# Nanobody contacts on a NifU N-terminal domain

The site posed a mixed chemical problem: a binder had to cover nonpolar helical side chains while accommodating nearby aspartates and arginines, whose charges are costly to bury without a partner. The target was the NIF system FeS cluster assembly NifU N-terminal domain-containing protein from Alphaproteobacteria, possibly a single domain of it. All structures and binding outcomes here were computed, and none came from an assay.

Target sequence: MEQIYQDRILVFARAARDATPLENATHRASVSNPTCGDRVDISLIVEGDRIRAVSAAVRGCALCEAGAGLLMGSLDDMPLQTLDDMRADLTAWLGGEDKADINGDVAVFEPVRAIRNRHKCVTLAFEAGVKALSADGDAG

Starting nanobody (VHH, 114 residues): QVQLVESGGGLVQAEGSLRLSCLVSGDIRGVLGRGWYRQAPGKQREFVARITLVMDTNYADSVRGRFTISKDNSKKTLYLQMGSLQPEDTAVYYCRLTGKSLYWGQGTQVTVSS

A model of the two together, with the target as the first chain:
């Protein structure tokens, strides 16, 4: 079981490493996890009340890369507020809260729930996305 | 680079069916998901269906039960089987590879008459 989940997590990590960076991002941010040295550079294209596209570049562990893959793969072309909602839901679910409607991509990260010091690796890209949206003083 | 070519659109009567195809060529490393979107005249582009990296499928509520997304890796093709079509399904349909395709092509027109 855990080996199967680890293999699927690595699929997300490899896909994130190979994803194409955005050329015309409207919002950017960087965040670091000082405990483990992971860093995420995020780029967003925002039009109106929608995030049209997201990409993340990661320097760090495979879990951090996989979390970025989760962001990029699950959240394409979504309402502006959905990113922070997903960050909060993912954080709570990792921390042990039951969620009746988690999607299959999130469920891949089930083994991480028991490893509290690794939760931030998975959420760091989402935190970067929220920071990028907050840097726009016009965001409502 | 990755290229996406949509096809299979056309004019169909209400309650009819169409199957859209999206031929994928180029380097697909880094694909995180595969999906269909649509844009009706005067409206914003909207999500229709997606296959995730772990092969789960997600559908917009408006098409759930009527549309089926699938792929054929040997033909490098993503499909959208559309059934029970209604006039409100009239739109240009676009395919998209999350993580690779950042541009919208010309799409394929689907027109459903009453």
């Amino acid at each position: 079981m855990e080996q199967i989940y680890q293999d699927r997590i690595l699929v997300f990590a490899r896909a994130a490493r190979d994803a194409t960076p955005l050329e015309n991002a409207t919002h950017r941010a960087s965040v670091s996890n000082p405990t483990c040295g992971d860093r995420v550079d995020i780029s967003l294209i925002v039009e109106g009340d929608r995030i049209r596209a997201v990409s993340a570049a990661v320097r760090g562990c495979a879990l951090c890369e996989a979390g970025a893959g989760l962001l990029m793969g699950s959240l394409d072309d979504m309402p502006l507020q959905t990113l922070d909602d997903m960050r909060a839901d993912l954080t709570a679910w990792l921390g042990g809260e039951d969620k009746a409607d988690i999607n299959g991509d999130v469920a891949v990260f089930e083994p991480v729930r028991a490893i509290r010091n690794r939760h931030k690796c998975v959420t760091l890209a989402f935190e970067a996305g929220v920071k990028a949206l907050s840097a726009d003083g016009d965001a409502g | 680079q990755v290229q996406l070519v949509e096809s299979g659109g056309g004019l169909v009567q209400a309650e009819g069916s169409l199957r859209l195809s999206c031929l994928v060529s180029g380097d697909i490393r880094g694909v995180l998901g595969r999906g269909w979107y649509r844009q009706a005249p005067g409206k914003q582009r909207e999500f229709v269906a997606r296959i995730t990296l772990v092969m789960d499928t997600n559908y917009a509520d408006s098409v759930r039960g009527r549309f089926t997304i699938s792929k054929d890796n040997s033909k490098k093709t993503l499909y959208l089987q559309m059934g029970s079509l209604q006039p409100e399904d009239t739109a240009v349909y676009y395919c998209r590879l999350t993580g690779k395709s950042l541009y919208w092509g010309q799409g394929t027109q689907v027109t459903v008459s009453s």

Numbering is sequential along each chain and follows no antibody scheme. In the starting model, binder Leu32, Leu53 and Val54 covered a surface including target Phe12, Ala15 and Met72, while binder Tyr37 and Arg96 engaged target Asp76. Each trial was compared with the baseline, the best design up to that point.

## The CDR1 edge

Trial 1 made p.Arg29Phe, which lowered predicted affinity relative to the baseline. Binder Arg29 had rested against target Asp18, whereas the variant could not be placed reliably. Losing a positive charge beside that carboxylate may have been the cost.

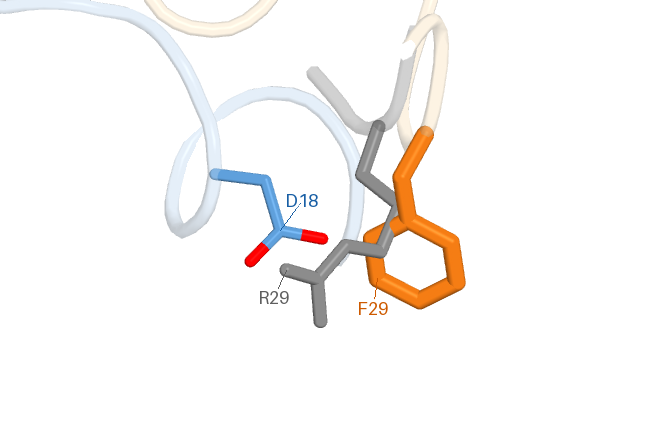
The p.Arg29Phe variant laid onto the earlier pose near target Asp18, with the old side chain gray, the new one orange and the target blue. Only one of the repeated predictions is pictured each time, with dashes for its possible hydrogen bonds; a bond that most other predictions lack is treated as absent in the text.

Trial 2, p.Gly30Asp/p.Met55Gly, was predicted to bind worse than the baseline. Binder Gly30 had grazed target Ala15, Asp18 and Ala19, and Met55 in CDR2 had no consistent partner. The variant's binding mode was uncertain. An acid near target Asp18 could have been repelled, but this trial did not separate the two changes.

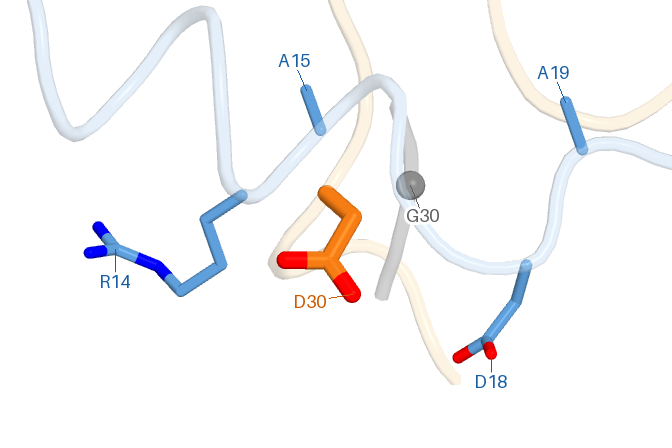
The p.Gly30Asp change with target Arg14, Ala15, Asp18 and Ala19.

With p.Arg29Tyr/p.Gly30Leu in trial 3, binding was expected to be far poorer. Bulky, uncharged side chains replaced the binder arginine and glycine beside target Asp18, and no dependable pose emerged. Crowding may have compounded the loss of charge. The starting design remained the baseline.

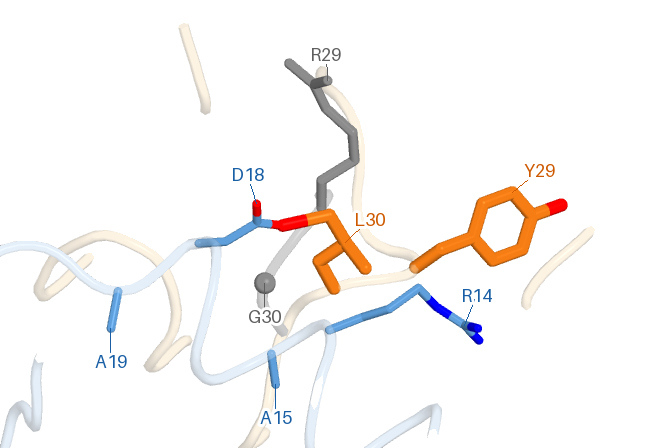
The p.Arg29Tyr/p.Gly30Leu changes with target Arg14, Ala15, Asp18 and Ala19.

## CDR3 and the CDR2 flank

Trial 4 introduced p.Gly99Val, which raised predicted affinity and was carried forward. Binder Gly99 in CDR3 had shared a backbone hydrogen bond with target Thr20. Val99 only brushed target Leu22, but the nanobody shifted: binder Tyr37 gained a hydrogen bond to target Asp77, binder Leu102 met target Arg52, and binder Arg45 no longer sat near that like charge. Binder Leu32 lost contact with target Ala15 and Gly69. Valine restricts the backbone more than glycine does, so the benefit plausibly came from the altered pose.

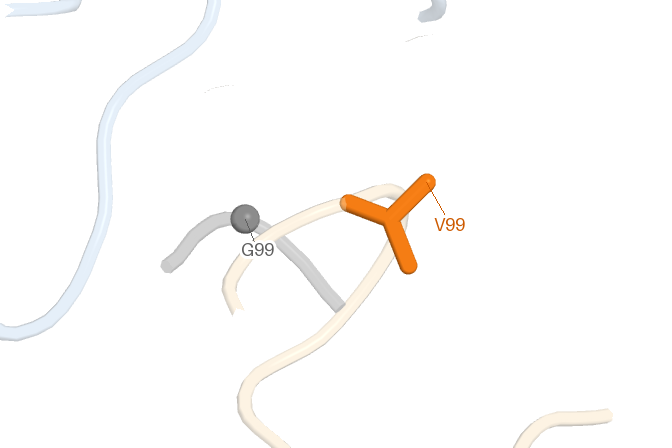
The p.Gly99Val change, with the old binder laid onto the new pose and no target residue close enough to draw.

Trial 5, p.Asp56Phe/p.Lys100Pro, came out far worse in predicted binding. In the shifted baseline, binder Asp56 in CDR2 formed a salt bridge with target Arg8, although it also lay near target Asp105. Binder Lys100 in CDR3 leaned on target Glu23, their backbones hydrogen bonded. The variant had no reliable pose. Phenylalanine cannot form a salt bridge, and proline constrains the backbone and lacks an amide hydrogen, so either change could have been responsible.

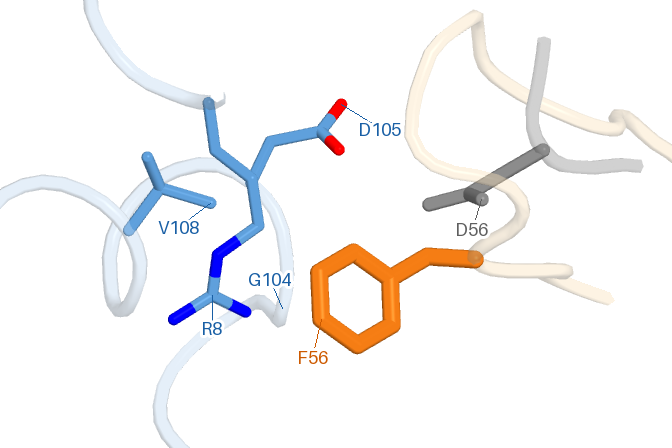
The p.Asp56Phe change with target Arg8, Gly104, Asp105 and Val108.

With p.Lys100Arg in trial 6, binding was expected to be better, and the variant became the baseline. Binder Arg100 kept lysine's backbone hydrogen bond and packing with target Glu23, while binder Leu32 gained contact with target Ser55. The broad, flat guanidinium group may have suited this loop better than an amine, although the local contacts showed no difference.

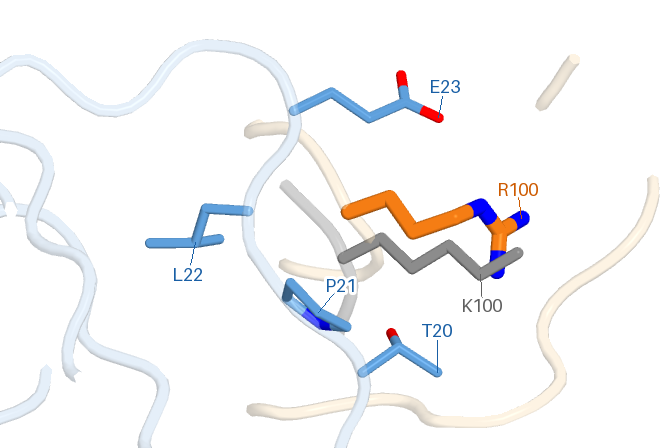
The p.Lys100Arg change with target Thr20, Pro21, Leu22 and Glu23.

## Target Asp76 and the stretch from Asp18 to Glu23

Trial 7 made p.Gly33Ser/p.Thr57Ile, which raised predicted affinity, and both changes were kept. Binder Gly33 in CDR1 had scarcely reached target Asp76, whereas Ser33 hydrogen bonded to it. Binder Arg50 also settled against that aspartate, and binder Val54 lost contact with target Val11. Position 57 in CDR2 had no lasting target contact before or after. A small hydroxyl beside a carboxylate offered the simpler explanation, but serine was never tested alone.

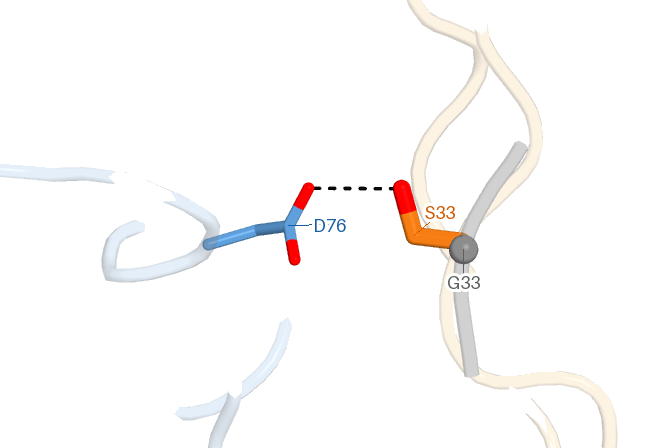
The p.Gly33Ser change with target Asp76.

Trial 8, the reversion p.Arg100Lys, was computed to bind far worse than this new baseline. Lysine retained both the backbone hydrogen bond and the packing with target Glu23, so the contacts did not explain the large drop. Together with trial 6, it suggested that positive charge alone was insufficient at binder position 100.

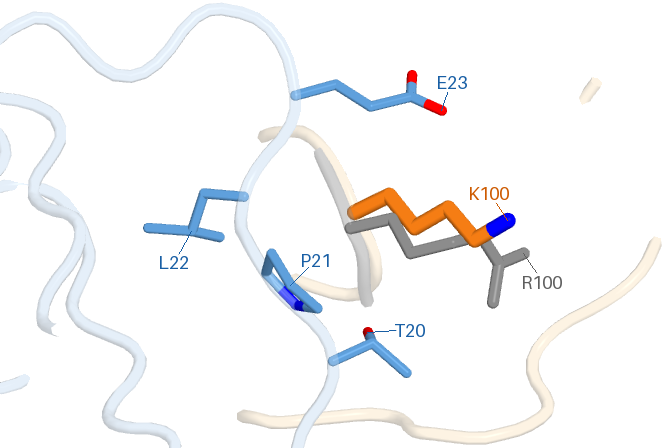
The p.Arg100Lys change with target Thr20, Pro21, Leu22 and Glu23.

With p.Gly30Asp/p.Arg100Lys in trial 9, binding was expected to be far poorer. Binder Gly30 had lightly touched target Asp18, Ala19 and Thr20, and Asp30 now put a negative charge near the first of these. Binder Lys100 kept the contacts with target Glu23. Elsewhere, binder Val54 regained target Val11, while binder Arg50 lost its packing against target Asp76. Since lysine alone had been so costly, the aspartate's share was unclear.

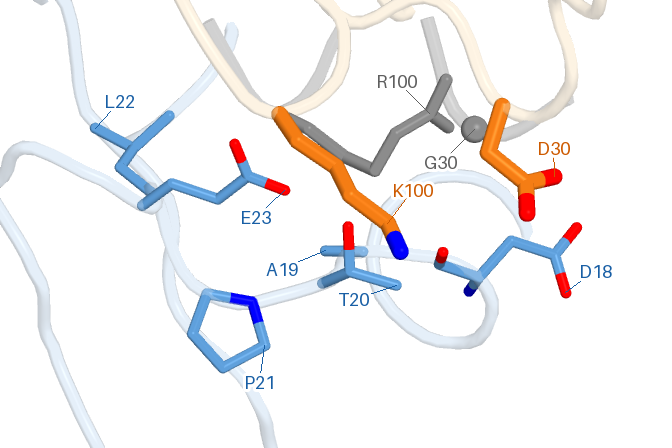
The p.Gly30Asp/p.Arg100Lys changes with target Asp18 through Glu23.

Trial 10 made p.Gly30Asp alone, and predicted affinity fell sharply. The glancing contacts of binder Gly30 again gave way to a like charge near target Asp18. Packing was also lost between binder Leu32 and target Ala19, and between binder Arg50 and target Asp76. Repulsion was a reasonable inference for aspartate, while a need for glycine's small size or flexibility would also fit the leucine variant in trial 3.

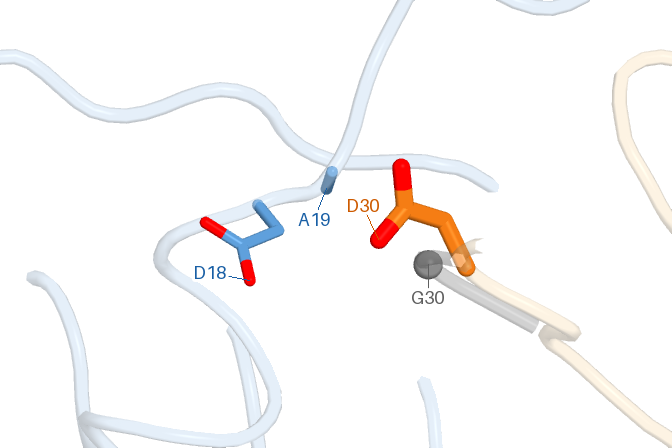
The p.Gly30Asp change with target Asp18 and Ala19.

Trial 11, p.Arg100Val, gave far worse modelled binding than the baseline. Binder Arg100 had lain against target Glu23, backbone bonded to backbone, but the variant could not be positioned with confidence. A short, branched, neutral side chain probably could not supply arginine's reach or polar surface.

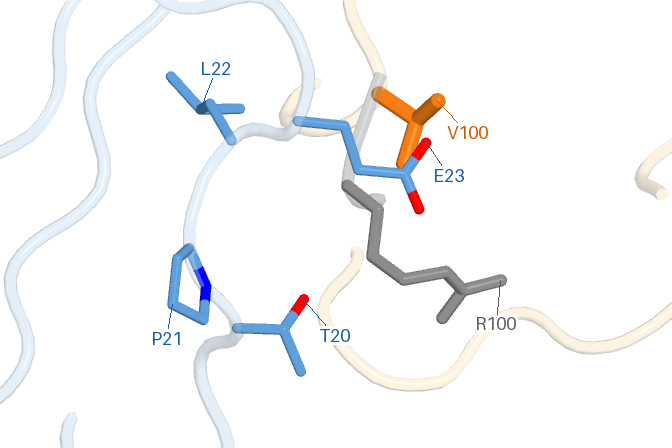
The p.Arg100Val variant laid onto the earlier pose, with target Thr20 through Glu23.

With p.Arg100Met in trial 12, binding was expected to be far poorer. No trustworthy pose showed whether the contacts with target Glu23 survived. Methionine offered length without charge, and lysine had offered both, yet neither matched arginine. The substitutions at binder position 100 therefore pointed, indirectly, to the guanidinium group itself.

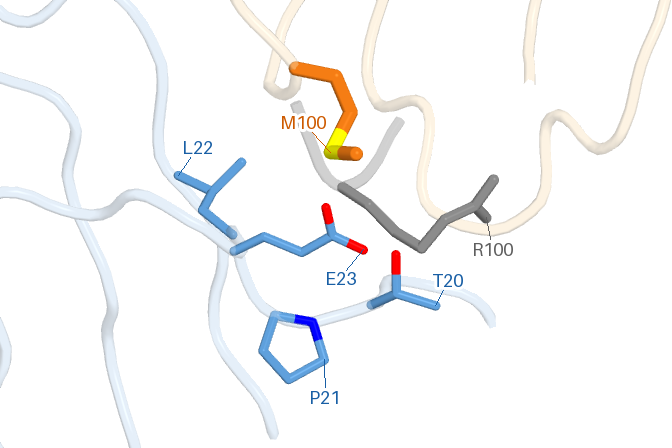
The p.Arg100Met variant laid onto the earlier pose, with target Thr20 through Glu23.

## The nonpolar contacts and the CDR3 rim

Trial 13 introduced p.Leu32Phe/p.Ser101Thr, which greatly lowered predicted affinity. Binder Leu32 in CDR1 had nestled against target Ala19 and Ser55, while binder Ser101 in CDR3 skimmed target Leu22 and Asn24. The variant's placement was unresolved. A rigid aromatic ring may have fitted poorly in leucine's space, though an effect of threonine could not be excluded.

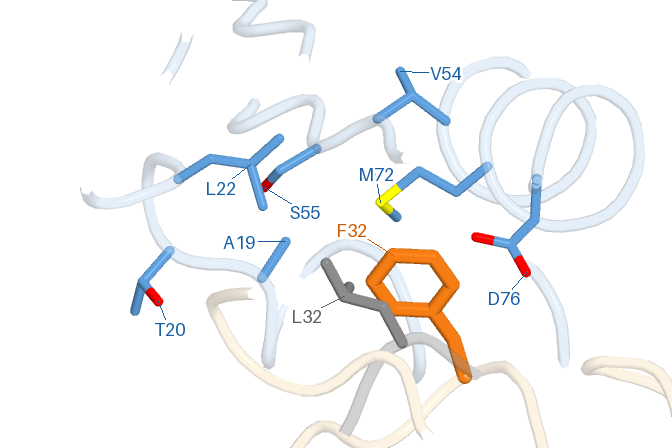
The p.Leu32Phe change among target residues including Ala19, Ser55, Met72 and Asp76.

Trial 14, p.Val54Asn/p.Ser101Lys, was predicted to bind worse than the baseline. Binder Asn54 in CDR2 kept valine's contact with target Phe12 and added a hydrogen bond to the backbone of target Gly69. Binder Lys101 stayed peripheral, brushing target Glu23 as well as Leu22 and Asn24. The new bond may not have repaid the cost of stripping water from an amide, but neither change was isolated.

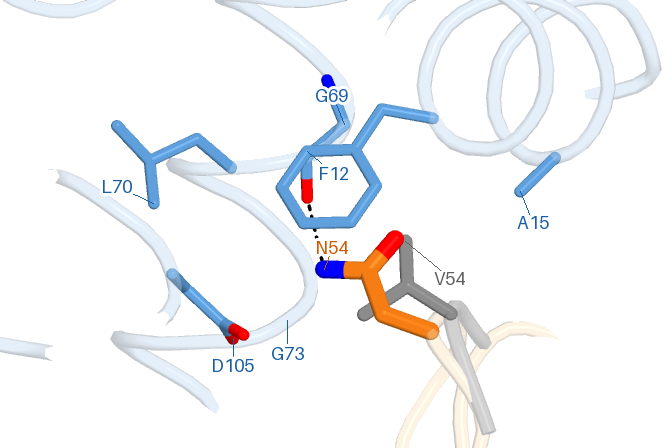
The p.Val54Asn change among target residues including Phe12, Ala15 and Gly69.

With p.Arg100Lys/p.Ser101Gly in trial 15, binding was expected to be poorer. Binder Lys100 preserved the contacts with target Glu23, binder Gly101 grazed target Leu22 but no longer Asn24, and binder Val54 regained target Val11. The loss was milder than with lysine alone, hinting that glycine's flexibility partly compensated. The baseline was retained.

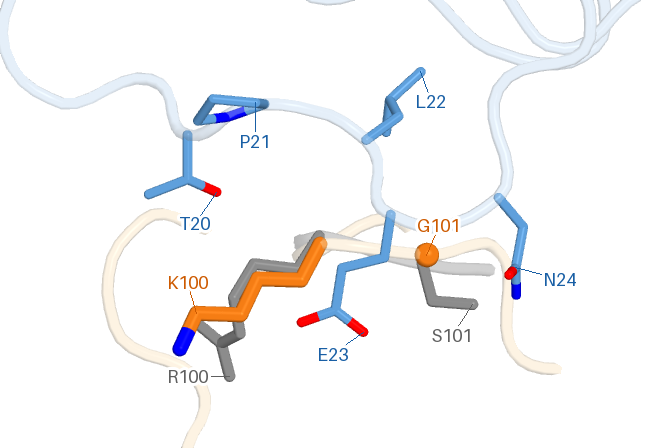
The p.Arg100Lys/p.Ser101Gly changes with target Thr20 through Asn24.

## The whole interface

The best design came from trial 7 and carried p.Gly33Ser/p.Thr57Ile/p.Gly99Val/p.Lys100Arg. It was predicted to bind far better than the start, with a confidently modelled interface.

Final sequence: QVQLVESGGGLVQAEGSLRLSCLVSGDIRGVLSRGWYRQAPGKQREFVARITLVMDINYADSVRGRFTISKDNSKKTLYLQMGSLQPEDTAVYYCRLTVRSLYWGQGTQVTVSS

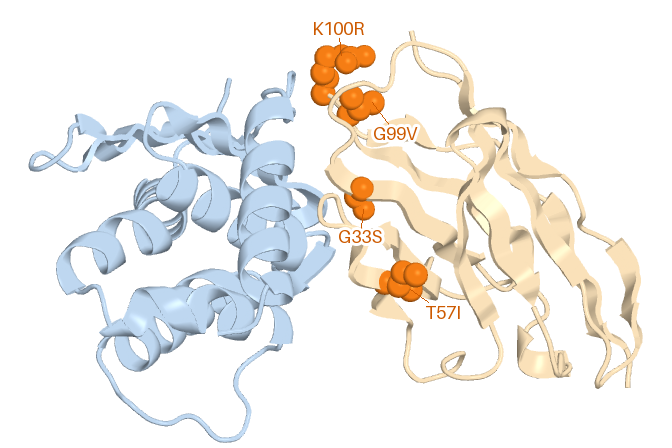
The final complex, with the target pale blue, the binder pale orange and side chains that differ from the start as orange spheres.

The predictions favored hydrogen bond donors and positive charges around target Asp76 and Asp77. Binder Arg50 and Arg96 formed salt bridges with the former and binder Ser33 hydrogen bonded to it, while framework Tyr37 bonded to the latter. Aliphatic side chains supplied much of the packing: binder Leu32 against target Ala19 and Ser55, binder Leu53 against target Ala15 and Met72, binder Val54 against target Phe12, and binder Leu102 against target Ile45. Several of these positions were never varied, so their roles rested on the model alone.

The clearest predicted preferences in the binder were valine over glycine at 99, arginine at 100 beside target Glu23, and glycine over aspartate at 30 beside target Asp18. The predictions argued against lysine, valine or methionine at 100, and against exchanging binder Arg29 for an aromatic residue. On the weaker evidence of paired changes, they also disfavored leucine at 30, phenylalanine at 32 or 56, asparagine at 54 and proline at 100.